# Mutational variants of a nanobody against UPF0235 protein HY699_03725

The target was UPF0235 protein HY699_03725 from a Deltaproteobacteria bacterium.

Target sequence: MSTGFLTTTPGTVRVRIRLQPRASHNRIVGWHGQALKAQVTAPPVEGEANAALVRLVARAVELPPSAVRVVGGAKSREKLVEIETVSPADVAAQLERLAGGAVRVDKPEGPD

Starting nanobody, numbered sequentially along the chain: QVQLQESGGGVVGPGGSLRLACAFSGRISEPIIAAWFRQTPGEERDFVAAIRWRNGRTSYGDFVEGRFTITRDNAKNTVNLQMNFLKPEDTADYYCAARVRLLSGPRETYWGQGTQVTVSS

The predicted pose of the binder on its target:
Amino acid sequence: MSTGFLTTTPGTVRVRIRLQPRASHNRIVGWHGQALKAQVTAPPVEGEANAALVRLVARAVELPPSAVRVVGGAKSREKLVEIETVSPADVAAQLERLAGGAVRVDKPEGPD
Amino acid sequence: QVQLQESGGGVVGPGGSLRLACAFSGRISEPIIAAWFRQTPGEERDFVAAIRWRNGRTSYGDFVEGRFTITRDNAKNTVNLQMNFLKPEDTADYYCAARVRLLSGPRETYWGQGTQVTVSS
């Protein structure tokens, strides 16, 4: 677990996210400084962008949206997002792989 | 506001069994996730097991290797850890932890005080 990006506690992972609203795609971009950069197509209206971020993060860590909350920075591009999970270490590892591009897979040449 | 109290620790021979319990008290609506950790002196706490309260989904640390089972009891507001086939390397302080939904206020995480498990060779 890297300092400043992720914090794990019993039942939770917290991740700092820099959010870019009104983007062309909904996606996790990678680490940007001390935060995970995320893009959402939703407009920069606080409730809409935060809701889109919650859905994006939930999809990325394969959990229901109800497990994900914005717990800091509601009016800021710098969000603190909390993920409730029985496996904080696994979720943290998933986020680190997404941030570093380790799980980004080019189209396979053969059958998947 | 919320207290977690472990019990069931003790001394047992190799291959033996123990059952730990952790009782939740205070102004709690319900647990969200309950977990067990263990710690030996000079080391950081190791994850042992966790359970999601509402659906019973579980997770275990790799070293458990099927020997321990976490369960919850809604009626008693407890989480339990059945430990079988204990080894000397399982000797540690065992801590209960929980993320809880309070009757009012934000969700919070609490730790118990720990209970010692000693597996003597």

All structures and outcomes described here were computed, and none was measured experimentally.

## 1. Thr58→Ser + Arg99→His + Arg107→Pro

In the binder's CDR2, Thr58 grazed target Val86. In CDR3, Arg99 lay against target Thr12 and formed salt bridges with Glu82 and Glu84, while Arg107 rested against target Arg69 and also paired with Glu84. Carrying these mutations, the binder was predicted to be far weaker than the starting design, which remained the incumbent. No reliable pose emerged. Neither mostly neutral histidine nor proline can replace arginine's charge, so the acidic pair probably lost its partners.

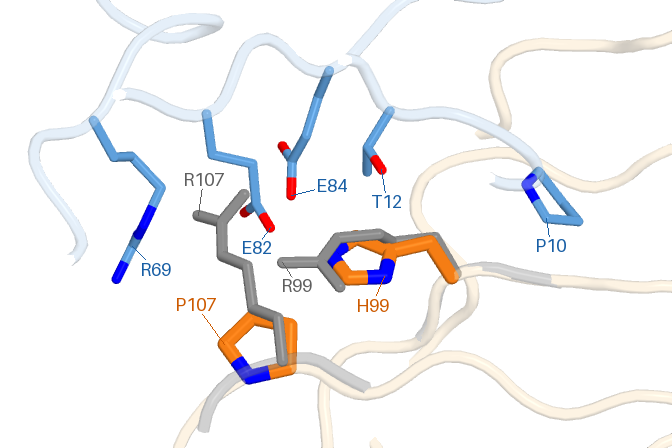
Arg99→His and Arg107→Pro laid onto the earlier pose near target Glu82 and Glu84, with old side chains gray, new ones orange and target residues blue. In every panel, a dashed line is a polar contact in that particular model; a bond that most other predictions lack is treated as absent in the text.

## 2. Arg57→Lys + Pro106→Arg

Binder Arg57 (CDR2) only brushed target Val86, and Pro106 (CDR3) had no lasting contact. This variant outperformed the incumbent in predicted binding and replaced it. Lys57 settled against Val86, plausibly through its aliphatic stem, while Arg106 found no steady partner. The closer fit may have helped, but the two mutations were not tested separately.

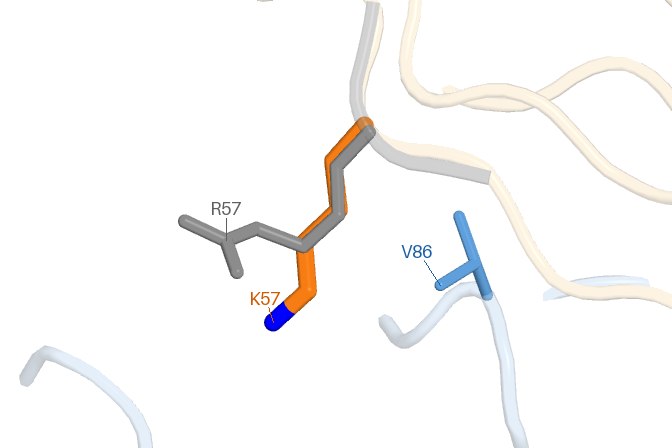
Arg57→Lys beside target Val86.

## 3. Lys57→Thr + Ser59→Thr + Arg99→Leu

Binder Lys57 and Ser59 (CDR2) both contacted target Val86, Ser59 also hydrogen-bonded to Ser87, and Arg99 bridged Glu82 and Glu84. The combination was likely a major setback and was discarded. The binder adopted a different pose, with Thr57 against target Pro64, Thr59 against Leu63 and Pro64, and Leu99 against Gly11 and Val86. Leucine cannot form salt bridges, which suggested that Arg99 had helped fix the original orientation.

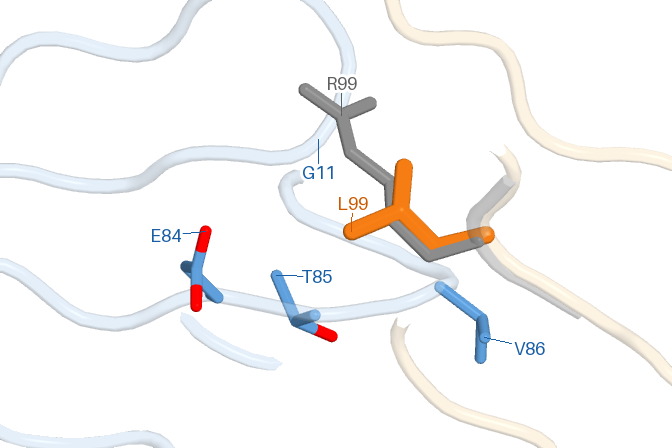
Arg99→Leu, with the old binder laid onto the new pose, near target Gly11, Glu84 and Val86.

## 4. Lys57→Ile + Arg107→Tyr

Binder Lys57 leaned on target Val86, and Arg107 lay against Arg69 while pairing with Glu84. Much weaker binding was computed for this variant, so the incumbent stood. The complex could not be modelled with confidence. Tyrosine might stack on an arginine, but it offers glutamate no countercharge, making position 107 the likelier cause.

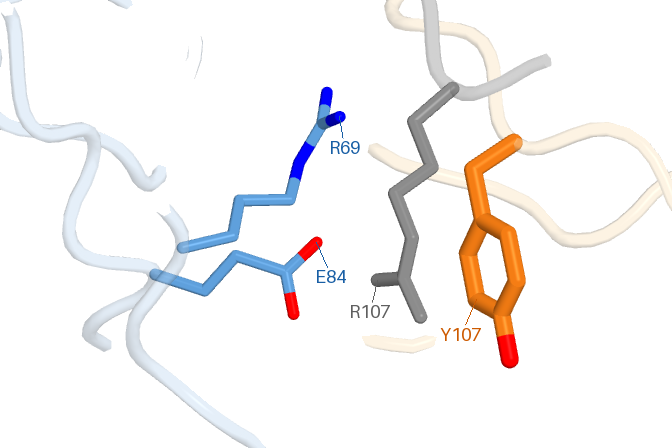
Arg107→Tyr near target Arg69 and Glu84.

## 5. Arg99→Tyr + Arg107→Pro

These two binder arginines supplied all the salt bridges to target Glu82 and Glu84. Replacing both greatly weakened predicted binding, and neither mutation was kept. The binder had no well-defined placement. With nothing else altered, the variant showed that at least one of these substitutions was damaging, probably through lost charge pairing, although proline may also have distorted CDR3.

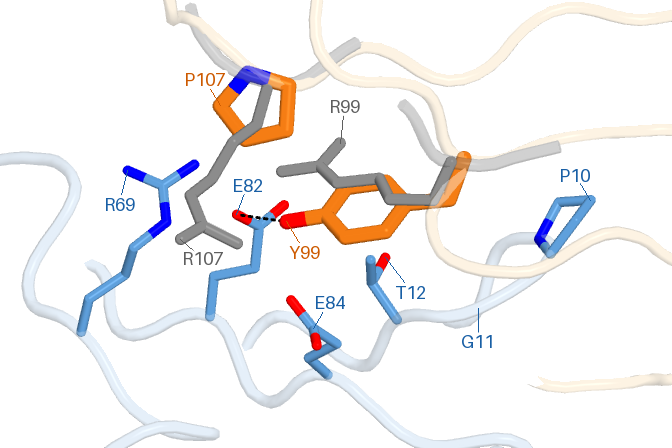
Arg99→Tyr and Arg107→Pro near target Thr12, Arg69, Glu82 and Glu84.

## 6. Ser59→Met + Arg107→His

Binder Ser59 touched target Val86 and hydrogen-bonded to Ser87, while Arg107 paired with Glu84. The mutations sharply lowered predicted affinity and were dropped. No dependable pose was found. Methionine lacks serine's hydroxyl, and histidine is shorter than arginine and usually uncharged, so two polar links were probably lost together.

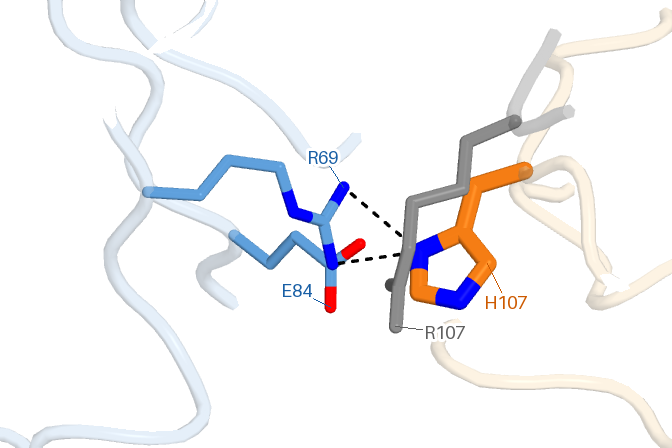
Arg107→His near target Arg69 and Glu84.

## 7. Ile51→Ala + Thr58→Ile + Arg107→Lys

Binder Ile51 and Thr58, both in CDR2, made only glancing contact with target Val86, whereas Arg107 engaged Arg69 and Glu84. With these mutations the binder was probably far weaker than the incumbent, which was retained. Its position on the target was uncertain. Lysine preserved the charge, hinting that arginine's flat guanidinium group also mattered, although the CDR2 mutations could have been responsible instead.

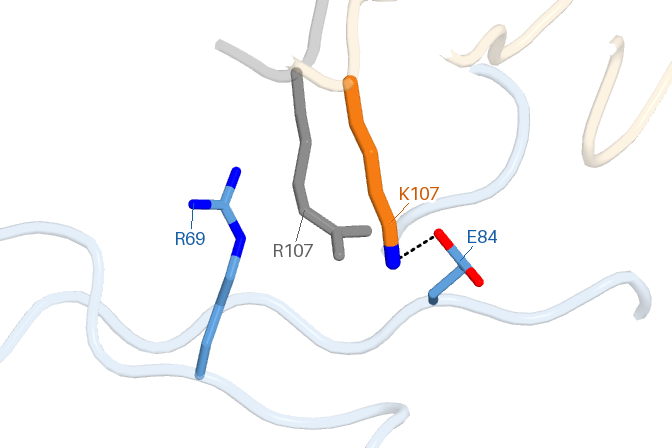
Arg107→Lys near target Arg69 and Glu84.

## 8. Ile33→Leu + Ala50→Ile + Ala97→Ser

Binder Ile33 (CDR1) nestled against target Gly11, Glu84, Thr85 and Val86. Ala50 (CDR2) met Val86, and Ala97 (CDR3) met Pro10. This variant fell far short of the incumbent in predicted binding and was set aside.

Leu33 retained only Gly11, Ile50 still touched Val86, and Ser97 merely skimmed Pro10. Elsewhere, binder Arg99 gained close contact with Glu84, but Ile32 lost its contact with that residue and Ser59 lost its hydrogen bond to Ser87. Differently branched and larger side chains may have pushed a snug interface apart.

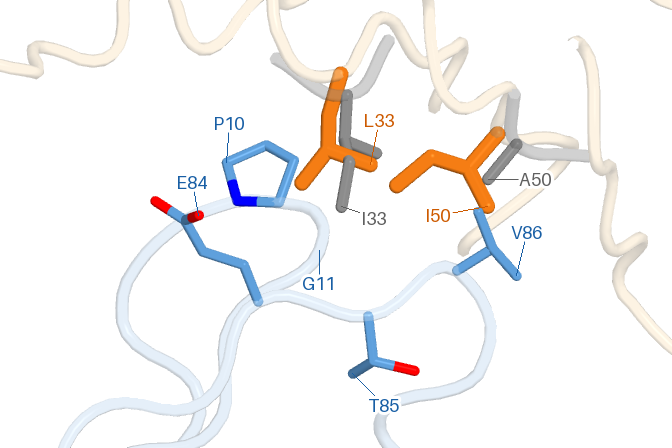
Ile33→Leu and Ala50→Ile near target Gly11, Glu84, Thr85 and Val86.

## 9. Ile33→Lys + Ala50→Leu

Binder Ile33 fitted between target Gly11 and the Glu84–Val86 stretch, with Ala50 also against Val86. The pair was likely a severe setback and was not carried forward. The model gave no trustworthy arrangement. Despite the nearby glutamate, position 33 appeared to depend on shape more than charge, and leucine may have crowded Val86.

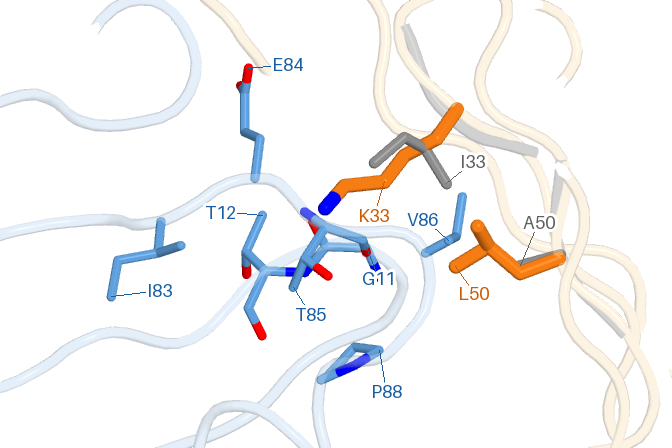
Ile33→Lys and Ala50→Leu laid onto the earlier pose near target Gly11 and Glu84 to Val86.

## 10. Ile51→Tyr + Arg52→Asn + Ser59→Thr

In CDR2, Ile51 grazed target Val86, Arg52 hydrogen-bonded to the Glu84 backbone, and Ser59 touched Val86 while bonding to Ser87. Weaker binding was computed, leaving the incumbent in place. Tyr51 and Asn52 only brushed Val86. Thr59 stayed against Val86 and bonded to its backbone instead of to Ser87. Asparagine was probably too short to reach Glu84, while threonine's hydroxyl may have limited the loss.

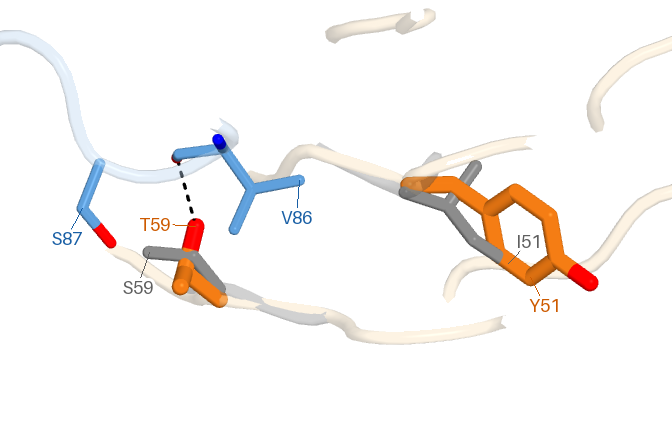
Ser59→Thr and Ile51→Tyr near target Val86 and Ser87.

## 11. Arg99→Met + Thr109→Ile

In CDR3, Arg99 paired with target Glu82 and Glu84, and Thr109 rested on Pro10. The mutations greatly weakened modelled binding and were rejected. No convincing complex formed in the prediction. Methionine is long and flexible like arginine but uncharged, which again pointed to the salt bridges, though an effect of Ile109 could not be excluded.

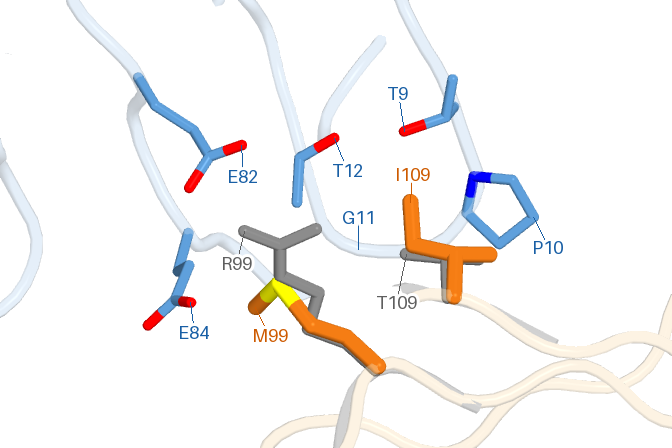
Arg99→Met and Thr109→Ile laid onto the earlier pose near target Pro10, Thr12, Glu82 and Glu84.

## 12. Ile32→Asn + Arg52→Trp + Ser59→Trp

Binder Ile32 (CDR1) lay against target Glu84, Arg52 bonded to that residue's backbone, and Ser59 bonded to Ser87. Predicted affinity dropped steeply, and the incumbent was kept. The pose was unresolved. Two bulky indole rings probably could not reproduce the hydrogen bonds along this stretch, and asparagine offered less nonpolar surface than isoleucine.

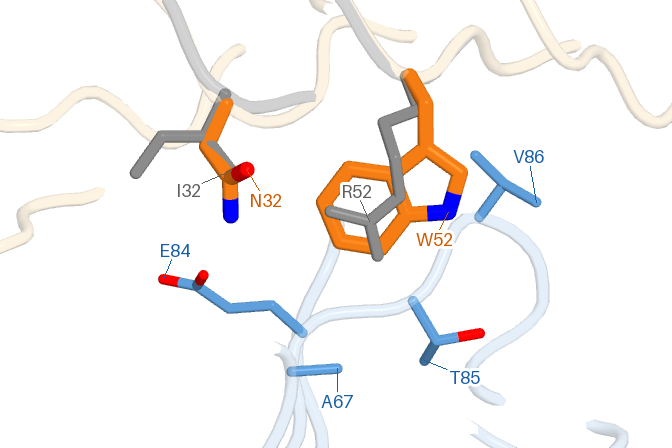
Arg52→Trp and Ile32→Asn laid onto the earlier pose near target Glu84, Thr85 and Val86.

## 13. Ile32→Met + Arg99→His + Arg107→Asp

Binder Ile32, Arg99 and Arg107 all converged on target Glu84, the arginines through salt bridges. Carrying these mutations, the binder was probably much weaker than the incumbent and did not replace it. No placement could be assigned reliably. Aspartate might have complemented target Arg69, but repulsion from Glu84 and the loss of both arginines likely outweighed any benefit.

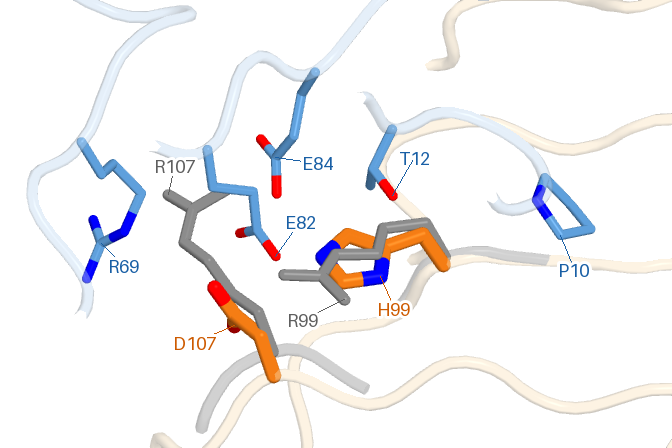
Arg99→His and Arg107→Asp laid onto the earlier pose near target Arg69, Glu82 and Glu84.

## 14. Ala50→Tyr + Ser59→Phe

The binder's small Ala50 and Ser59 both sat against target Val86, with Ser59 also bonding to Ser87. This variant badly underperformed the incumbent in predicted binding and was discarded. Its binding mode remained undefined. There was probably too little room beside Val86 for two aromatic rings, and phenylalanine had no hydroxyl for Ser87.

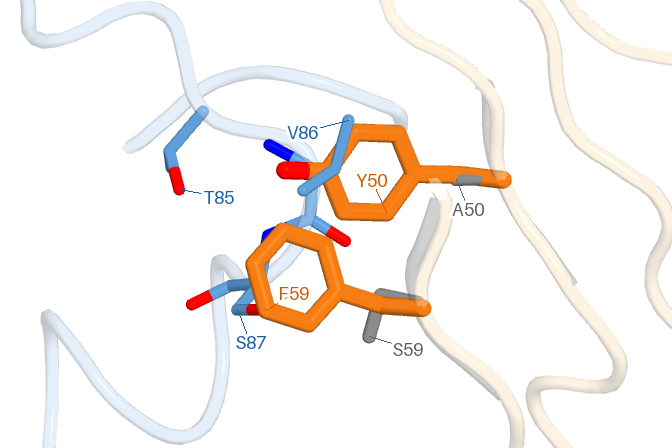
Ser59→Phe and Ala50→Tyr laid onto the earlier pose near target Thr85, Val86 and Ser87.

## 15. Ile51→Leu + Arg107→Tyr

Binder Ile51 was marginal to target Val86, while Arg107 contacted Arg69 and Glu84. The pair was likely a large setback and was not retained. As in variant 4, no credible pose was obtained. Tyr107 was common to both, strengthening the inference that the lost salt bridge was responsible.

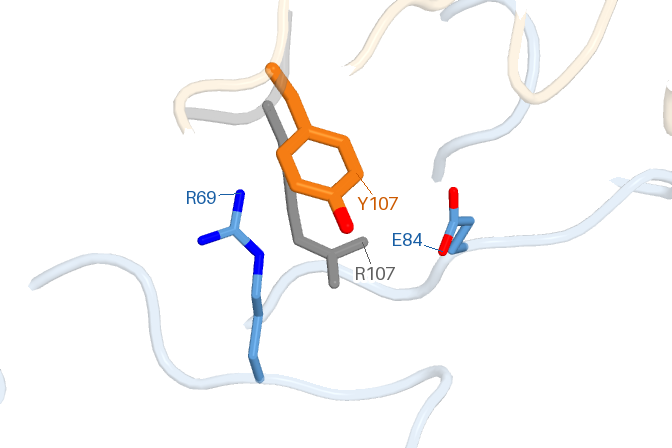
Arg107→Tyr near target Arg69 and Glu84.

## 16. Trp53→Ile + Val100→Ile + Arg101→Lys

Binder Trp53 (CDR2), Val100 and Arg101 (both CDR3) had no persistent contact with the target. Tighter binding was computed, and this variant became the incumbent. The new residues also made no lasting contacts, so the interface did not explain the gain. An indirect effect on the loops bearing Arg52 and Arg99 was one possibility.

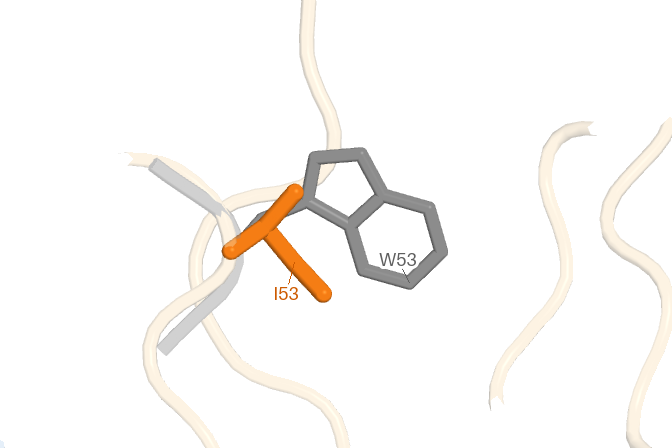
Trp53→Ile, with no target residue close enough to be drawn.

## 17. Ile32→Val + Ser59→Asp + Arg107→Gly

Binder Ile32 and Arg107 contacted target Glu84, and Ser59 contacted Val86 and Ser87. The mutations greatly weakened predicted binding, so the incumbent stood. The binder could not be positioned with confidence. Glycine removed a salt-bridging side chain entirely and aspartate brought charge next to nonpolar Val86, either of which could have contributed.

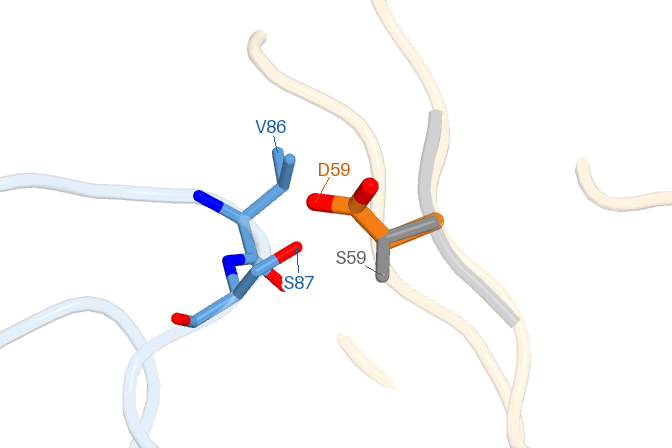
Ser59→Asp laid onto the earlier pose near target Val86 and Ser87.

## 18. Pro31→Val + Ile51→Arg + Arg54→Ser

Binder Pro31 (CDR1) and Arg54 (CDR2) had no regular target partners, and Ile51 grazed target Val86. The mutations raised predicted affinity and were carried forward. Val31 and Ser54 likewise lacked partners, and Arg51 still only grazed Val86. The contacts did not account for the improvement, and no single mutation could be credited.

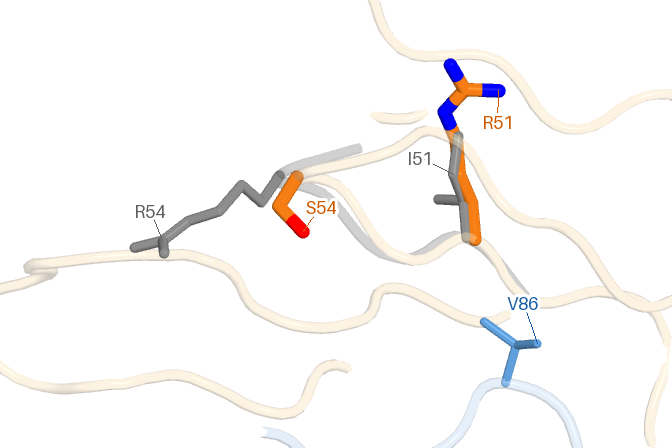
Ile51→Arg and Arg54→Ser, shown with target Val86.

## The final design and the target's preferences

Variant 18 was the best overall and included the mutations of variants 2 and 16. It was predicted to bind far better than the starting nanobody, with a confidently modelled interface.

Final sequence: QVQLQESGGGVVGPGGSLRLACAFSGRISEVIIAAWFRQTPGEERDFVAARRISNGKTSYGDFVEGRFTITRDNAKNTVNLQMNFLKPEDTADYYCAARIKLLSGRRETYWGQGTQVTVSS

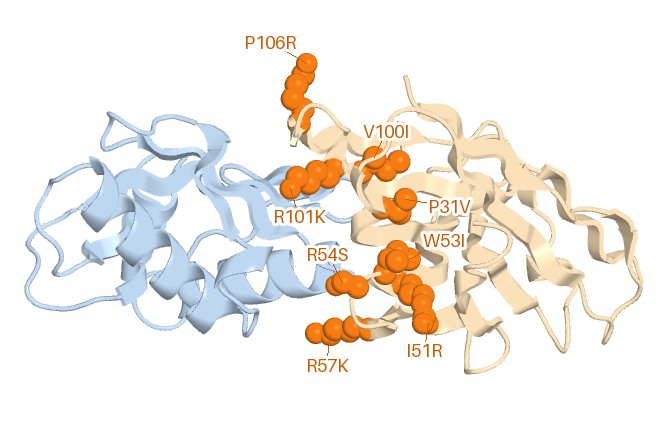
The whole final complex, with the target pale blue, the binder pale orange and side chains that differ from the start as orange spheres.

The predictions favored arginine at binder positions 99 and 107, facing the target's acidic strand residues Glu82 and Glu84, despite the like charges of target Arg14 and Arg69 nearby. Every variant that replaced either arginine fared far worse, although none changed one alone.

Along the target's Glu84–Ser87 stretch, they favored close nonpolar packing from binder Ile32 and Ile33, a small Ala50 and the stem of Lys57 against Val86, and hydrogen bonds from Arg52 to the Glu84 backbone and from Ser59 to Ser87. Target Pro10 remained surrounded by binder Ala97, Thr109 and the framework aromatics Phe37 and Trp111, the last two never having been varied.

The predictions argued against removing or reversing the CDR3 arginines' charges, adding bulk at positions 50 and 59, and reshaping Ile33. All the computed gains came from mutating residues that had little or no target contact while leaving this core intact.